Mutating a nanobody against an Actinomyces NTP pyrophosphohydrolase

Target sequence (possibly one domain of the enzyme): HFALAVWALPDGMTHMDEVPESSPAQATYIQCGGSTKAMSVEIRVTHEDDSYEHYAVAREPVTDPAAWTTITWDNGGPEPFSLRPHPEEVFTGEQAAPVFRAYIEDGALPPAELLRRLDV

Starting nanobody (VHH): QVQLVESGGGLVQAGGSLRLSCAASGIDISFFHMAWYRQDPGKQRALVARIGLRNYTKYDDSVKGRFTISRDNAKNTVHLQMNSLKPEDTAVYYCNALLSFGGTEYWGQGTQVTVSS

The two are predicted to dock like this:
């Protein structure tokens, strides 16, 4: 499949099988989808009270909120999926790697100015 | 072509049980948040239950403890077990699939649940 997802592990756990199904950690993750030349990155954070935020990640602050582009990917179905990010929200694989590395190593999110709330 | 087909609705007396099923085709539900919504006449659809990629569930307060959502990725199906039904649960219930990335959304055609007093 063309999408990659990584779940944050709670402190003291080494595998998602250790995480209770009721834990918000089961719904807290980073994903990307697209191609190595053009992909989007999204982060979902779920809190202990079941509230959540879901973000599109940008490489730099969005300057024109009316400007959109299209990314497609295929996850095994008969038709590809598509999404409409802002141009600043399109990454190459090389550009996305540091965002994933920070998330995996530190649980770190990008600065708030690089996050756009999605209603998902 | 993507389809979500609901079944299992019907007429039941208060206190009874129903099990709704949603069979998906044209998508692999393992990449989708799956949900059941209800719609009352003249109102917008309201979330009843949602189940995420790793089985994290969220329920509307009015159904907690009575309804259970579950998914079977191997069979590409989602279920809603509805116990201790009340007349207030009467509604059309819709299966919903929301892609975990990018927000693509699909809806079923709905199944009627009627709970008589």
């Amino acid at each position: 499949h063309f999408a990659l997802a990584v779940w944050a592990l709670p402190d003291g756990m080494t595998h998602m099988d250790e995480v209770p199904e009721s834990s918000p950690a089961q719904a807290t993750y980073i994903q990307c989808g697209g191609s190595t030349k053009a992909m989007s990155v999204e982060i979902r954070v779920t809190h202990e009270d079941d509230s959540y935020e879901h973000y599109a990640v940008a490489r730099e602050p969005v300057t024109d909120p009316a400007a959109w582009t299209t990314i497609t990917w295929d996850n095994g179905g008969p038709e590809p999926f598509s999404l409409r990010p802002h141009p600043e929200e399109v990454f190459t694989g090389e550009q996305a790697a540091p965002v994933f590395r920070a998330y995996i190593e530190d649980g770190a999110l990008p600065p708030a100015e690089l996050l756009r709330r999605l209603d998902v | 072509q993507v389809q979500l087909v609901e079944s299992g609705g019907g007429l039941v007396q208060a206190g009874g049980s129903l099990r709704l099923s949603c069979a998906a085709s044209g998508i692999d539900i393992s990449f989708f948040h799956m949900a059941w919504y209800r719609q009352d006449p003249g109102k917008q659809r309201a979330l009843v239950a949602r189940i995420g990629l790793r089985n994290y569930t969220k329920y509307d307060d009015s159904v907690k403890g009575r309804f259970t959502i579950s998914r079977d990725n191997a069979k590409n199906t989602v279920h809603l077990q509805m116990n201790s039904l009340k007349p207030e649960d009467t509604a059309v219930y819709y299966c919903n699939a929301l892609l975990s990335f990018g927000g693509t959304e699909y809806w079923g055609q709905g199944t009627q649940v009627t709970v008589s007093s």

The site on the target combined a stretch of strands (including Y29, Q31 to G33, S40, E42 and R44), a hydrophobic group (W73, F81 and L83), a loop and helix running from S22 to A27, and a loop containing V120. The starting nanobody set CDR3 against the strands and the hydrophobic group, and CDR2 against the S22 to A27 segment.

Both chains are numbered sequentially, so nanobody positions do not follow an antibody numbering scheme. Every structure and outcome here was computed, and none was measured. Each variant was made from the best design so far, called the template, and compared with it.

1. F101M changed a CDR3 phenylalanine that lay against target Q31, C32, G33, S40, V41, E42, W73 and L83. The result was a large predicted gain, and the variant became the template. Methionine kept these partners except for V41 and W73, so added contacts did not explain the gain. A flexible, unbranched side chain may have fitted the strand surface more comfortably than a rigid ring.

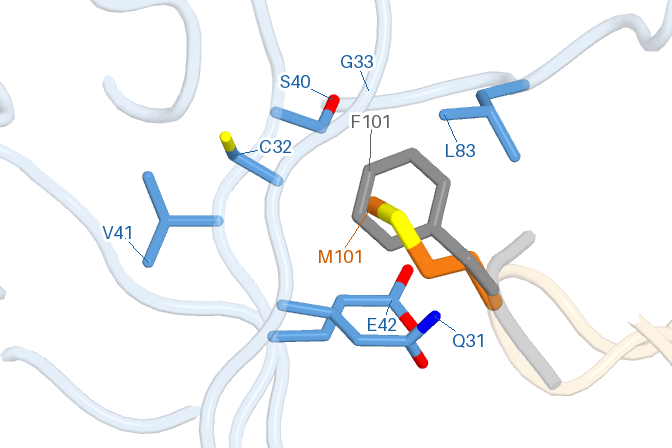
F101M, with the old side chain in gray, the new one in orange, and target Q31, C32, G33, S40, V41, E42 and L83 in blue. Dashes in these pictures mark polar contacts in a single prediction; the text follows the consensus of the predictions, so the two can differ.

2. Y56F removed the hydroxyl from a CDR2 tyrosine that rested on target S22, S23, P24, Q26, A27 and T46 and hydrogen-bonded to D50. This variant ranked lower and was dropped. The phenyl ring kept all the packing but could not bond to target D50, which suggests that the polar contact mattered.

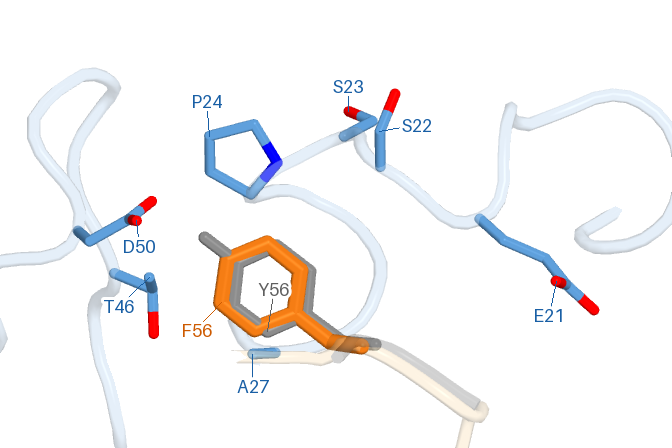
Y56F beside target S22, S23, P24, A27, T46 and D50.

3. L99F enlarged a CDR3 leucine whose partner in the template was target F81. The mutation was predicted to be neutral, and the template stayed as it was. Phenylalanine reached target W73 and L83 as well as F81, but binder F31 lost its contact with W73. The two changes may have offset each other.

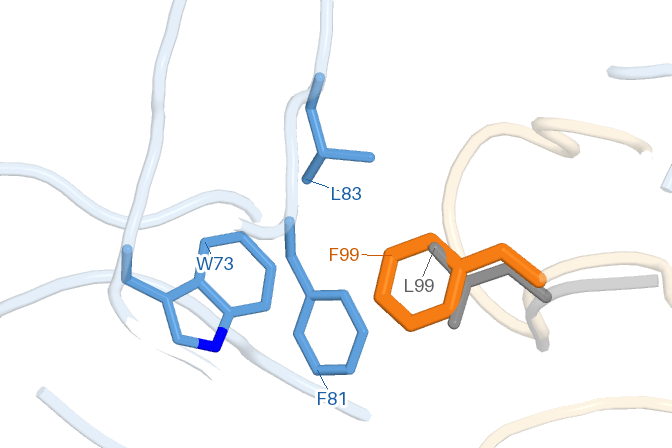
L99F with target W73, F81 and L83.

4. G52E/L99F paired the same replacement of the leucine on target F81 with a mutation at a CDR2 glycine that had no steady target contact. The pair was superior by the score, and both mutations were carried forward. E52 formed a salt bridge with target R44, and F99 again met W73, F81 and L83. Binder K58 gained a hydrogen bond to the target D50 backbone while coming near the like charge of R44, and binder F31 lost contact with target W73 and N75. Since L99F alone had been neutral, the salt bridge was the likely source of the gain, although G52E was never tested without F99.

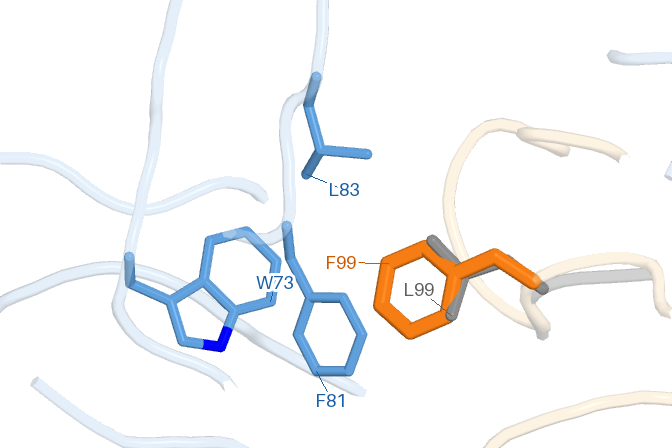
The L99F mutation of G52E/L99F, shown with target W73, F81 and L83.

5. R50K/Y56A altered two CDR2 residues: an arginine close to the positive charge of target R44, and the tyrosine that covered the S22 to A27 segment and bonded to D50. It was a poorer predicted binder and was not kept. K50 still placed a positive charge near R44, while A56 made no steady contact. Binder L53 also came away from target Y29, among other small shifts. Loss of the tyrosine was a plausible cause, in line with Y56F, but the two mutations were not separated.

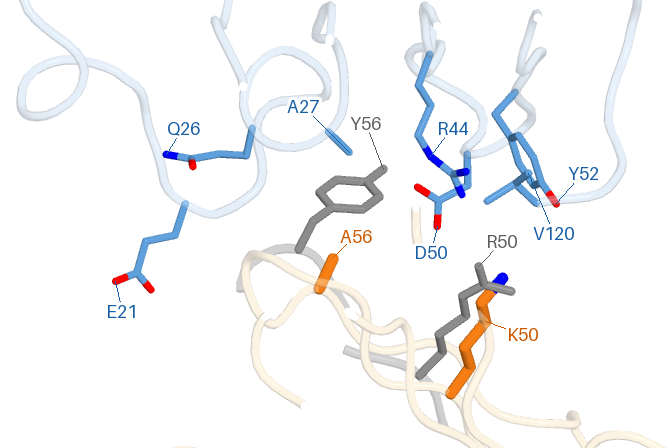
R50K/Y56A with target E21, Q26, A27, R44, D50, Y52 and V120.

6. E52N/M101L replaced the glutamate that paired with target R44 and the methionine that lay across Q31 to G33, S40, E42 and L83. The variant ranked far lower and was discarded. No reliable pose was predicted, so there were no new contacts to read. Asparagine lacks the charge for a salt bridge, and leucine is branched and shorter than methionine, so either or both could have been responsible.

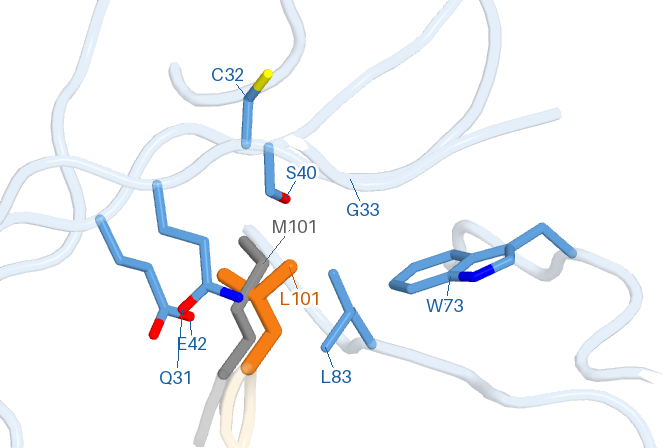
The M101L mutation of E52N/M101L, with target Q31, C32, G33, S40, E42, W73 and L83.

7. G26S added a small side chain to a CDR1 glycine that only grazed target G77 and P78. The ranking hardly moved, and glycine was retained. Serine made similarly faint contact with target P78 and E79, so the position was probably too peripheral for such a modest change to matter.

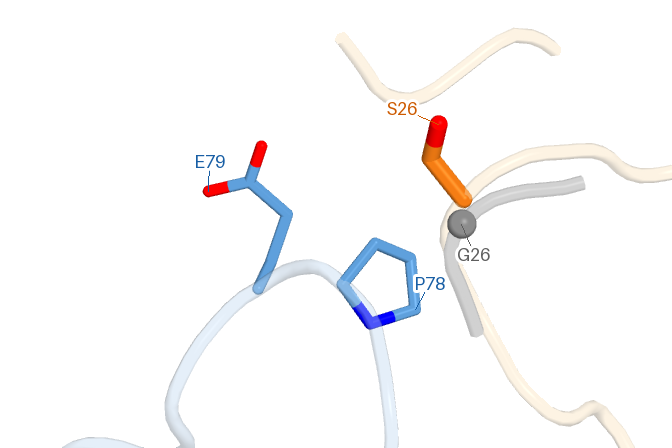
G26S near target P78 and E79.

8. L98M exchanged a CDR3 leucine that sat against target V120. This was predicted to be beneficial, and M98 joined the template. Methionine had the same partner, so the contacts alone did not account for the difference. Its more flexible chain may have settled better against the valine.

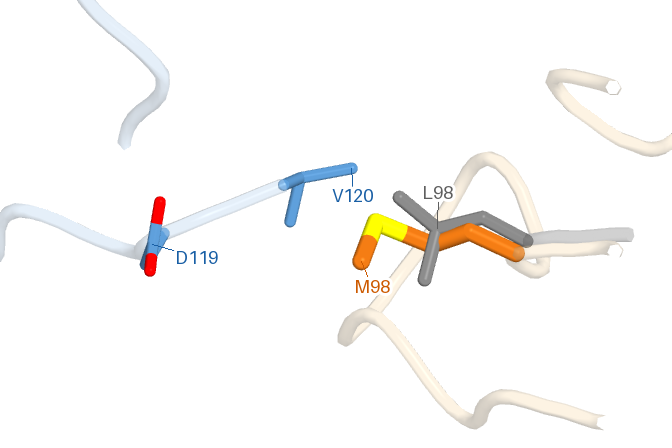
L98M beside target D119 and V120.

9. H33F/M101L changed a CDR1 histidine that lightly brushed target Y29, R44 and V120, along with the methionine on the strand surface. The outcome was a predicted loss, leaving the template unchanged. F33 pressed against target R44 and V120. L101 kept Q31, E42 and L83 and added W73, but gave up C32, G33 and S40. Both variants containing M101L had now fallen behind, which hinted that leucine fitted this surface poorly, though each carried a second mutation.

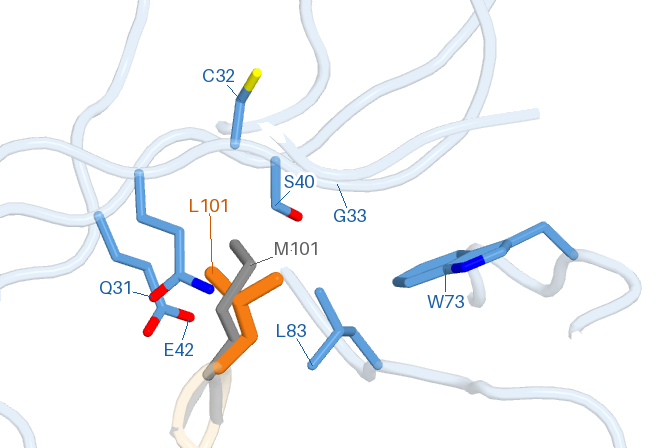
The M101L mutation of H33F/M101L, with target Q31, C32, G33, S40, E42, W73 and L83.

10. R54F put an aromatic ring in place of a CDR2 arginine that lay along target W7, M16 and Q26 and hydrogen-bonded to Q26. It ranked about level with the template and was not adopted. F54 touched target V6, Q26 and Y29 and bonded to Q26 through its backbone, while binder Y56 lost contact with Q26. One set of interactions appeared to substitute for the other, so a positive charge did not seem essential here.

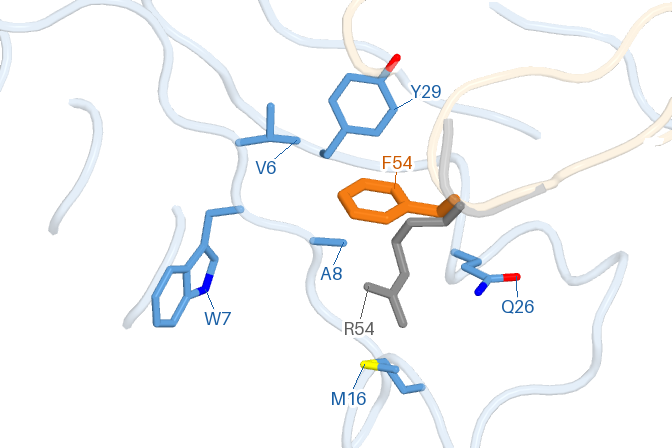
R54F among target V6, W7, A8, M16, Q26 and Y29.

11. Y106F took the hydroxyl off a CDR3 tyrosine with no lasting target contact. The predicted effect was neutral, and the template kept its tyrosine. Phenylalanine did not engage the target either, so there was presumably little at the interface to gain or lose.

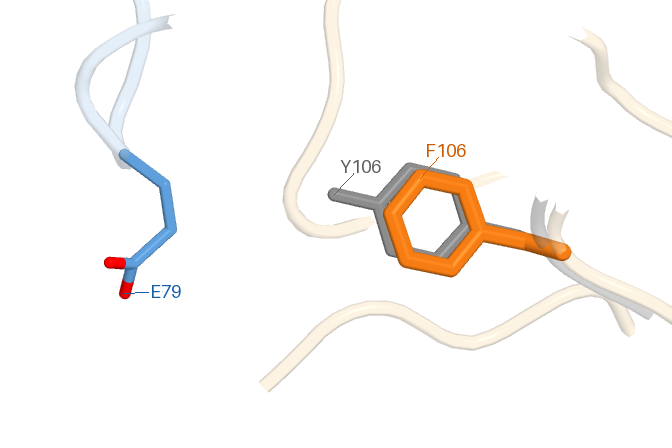
Y106F with target E79.

12. R54V placed a short, branched residue where the arginine had reached target W7, M16 and Q26. The variant was inferior by the score and was set aside. Valine touched W7, Q26 and A27, but lacked both the M16 contact and any hydrogen bond to Q26. Binder Y56 also lost its Q26 contact, as it had with the neutral R54F. The comparison suggests that position 54 needed a large side chain, a hydrogen bond to Q26, or both.

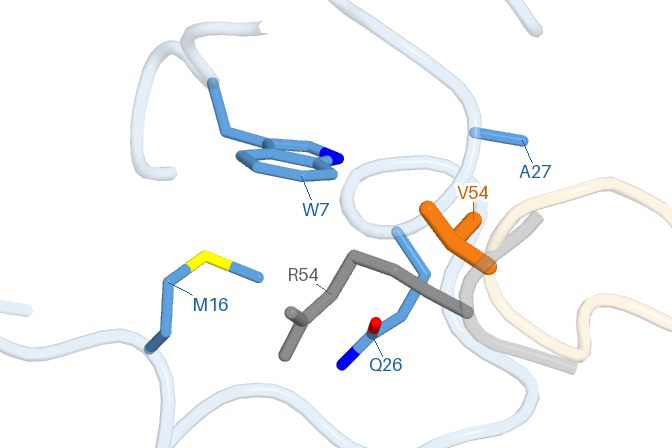
R54V with target W7, M16, Q26 and A27.

13. T104S removed a methyl group from a CDR3 threonine in marginal contact with target S82. It made no appreciable difference to the score and was not carried forward. Serine skimmed S82 in the same way, and although binder R54 lost its packing against target Q26, the methyl itself seemed to contribute little.

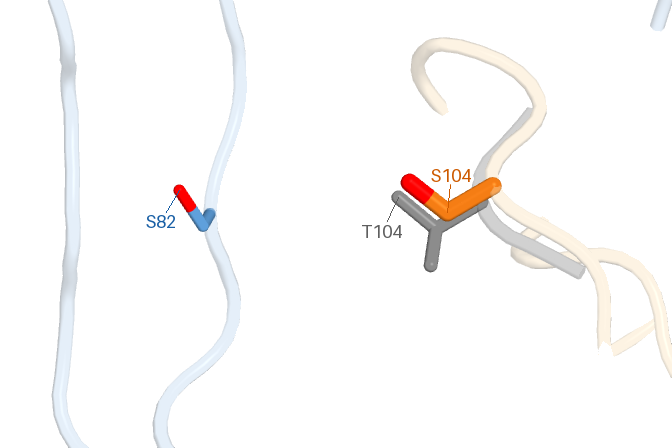
T104S near target S82.

14. M98W introduced a bulky indole at the methionine that rested on target V120. A large predicted loss followed, and M98 stayed. Tryptophan touched target H54 as well as V120, binder H33 gained packing and a hydrogen bond with target Y29, and binder L53 met target W7. However, binder F31 lost target F81, and binder F99 lost target L83. The ring may have shifted the nanobody away from the hydrophobic group, at a cost that the new contacts did not repay.

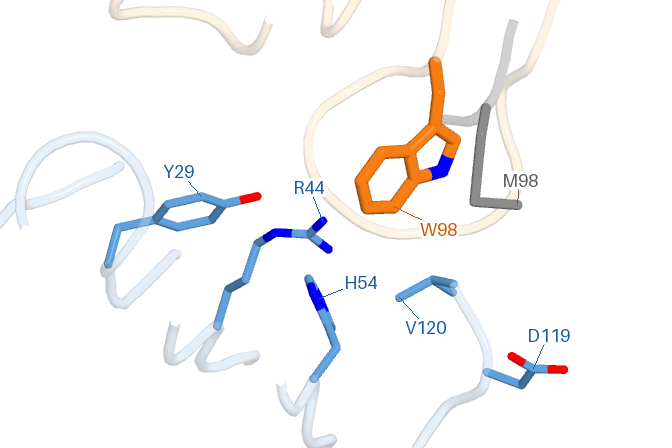
M98W with target Y29, R44, H54, D119 and V120.

15. Y56W enlarged the aromatic residue that covered target S22, S23, P24, Q26, A27 and T46 and bonded to D50. The variant and the template were comparable predicted binders, so tyrosine remained. Tryptophan preserved that packing and the D50 hydrogen bond, although binder R54 lost its packing on target Q26 and binder K58 lost its bond to the D50 backbone. Taken with Y56F, this pointed to a preference for an aromatic side chain that can also donate a hydrogen bond.

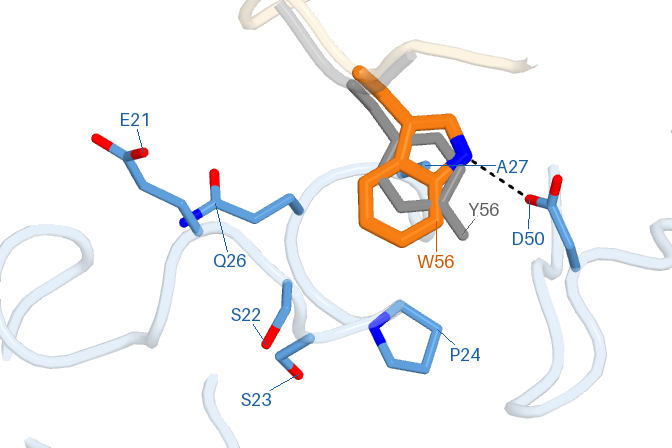
Y56W beside target S22, S23, P24, Q26, A27 and D50.

16. G102K added a long, charged side chain to a CDR3 glycine whose backbone hydrogen-bonded to target E42. It was predicted to be strongly deleterious and was rejected. Lysine kept that bond, lay against target L118 and V120, and bonded to the D119 backbone. Binder V2 and H33 also gained contacts, with target P78 and Y29 respectively. As with M98W, though, binder F31 and F99 lost their respective contacts with target F81 and L83. The added bulk may have displaced the loop, or the loop may have needed a backbone shape that glycine adopts most easily.

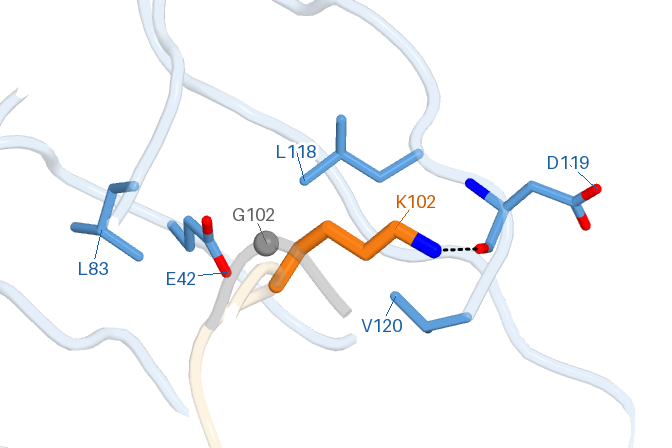
G102K with target E42, L83, L118, D119 and V120.

The best design overall was variant 8, which carried G52E/L98M/L99F/F101M. It ranked far higher than the starting nanobody, and its interface was predicted with confidence.

Final sequence: QVQLVESGGGLVQAGGSLRLSCAASGIDISFFHMAWYRQDPGKQRALVARIELRNYTKYDDSVKGRFTISRDNAKNTVHLQMNSLKPEDTAVYYCNAMFSMGGTEYWGQGTQVTVSS

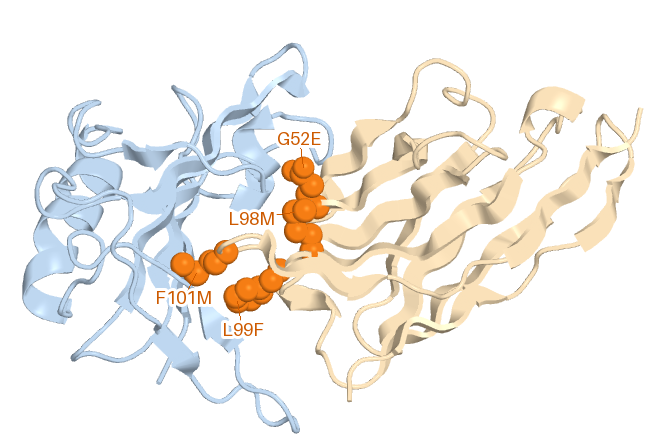
The final complex, with the target in pale blue, the nanobody in pale orange and the side chains of G52E/L98M/L99F/F101M as orange spheres.

For this target, the predictions favored flexible, medium-sized hydrophobic residues at two CDR3 positions: methionine at 101, across the strand surface around target Q31 to G33, and methionine at 98, against target V120. Binder S100 and the G102 backbone supplied hydrogen bonds to target Q31 and E42. Binder F31 and F99 covered the hydrophobic group around target F81, although leucine at 99 did about as well in the direct comparison.

In CDR2, the predictions favored an acidic residue at 52 facing target R44, a large residue at 54 (arginine or phenylalanine) with a hydrogen bond to target Q26, and an aromatic donor at 56 (tyrosine or tryptophan) reaching target D50. Conservative changes at binder positions 26, 104 and 106 made little difference.

The changes to avoid, by these predictions, were tryptophan at 98, lysine at 102, valine at 54, loss of the donor at 56 and probably leucine at 101. Extra bulk at 98 or 102 added contacts yet ranked far lower, so keeping the existing fit against target F81 and L83 appeared to matter more than reaching new residues.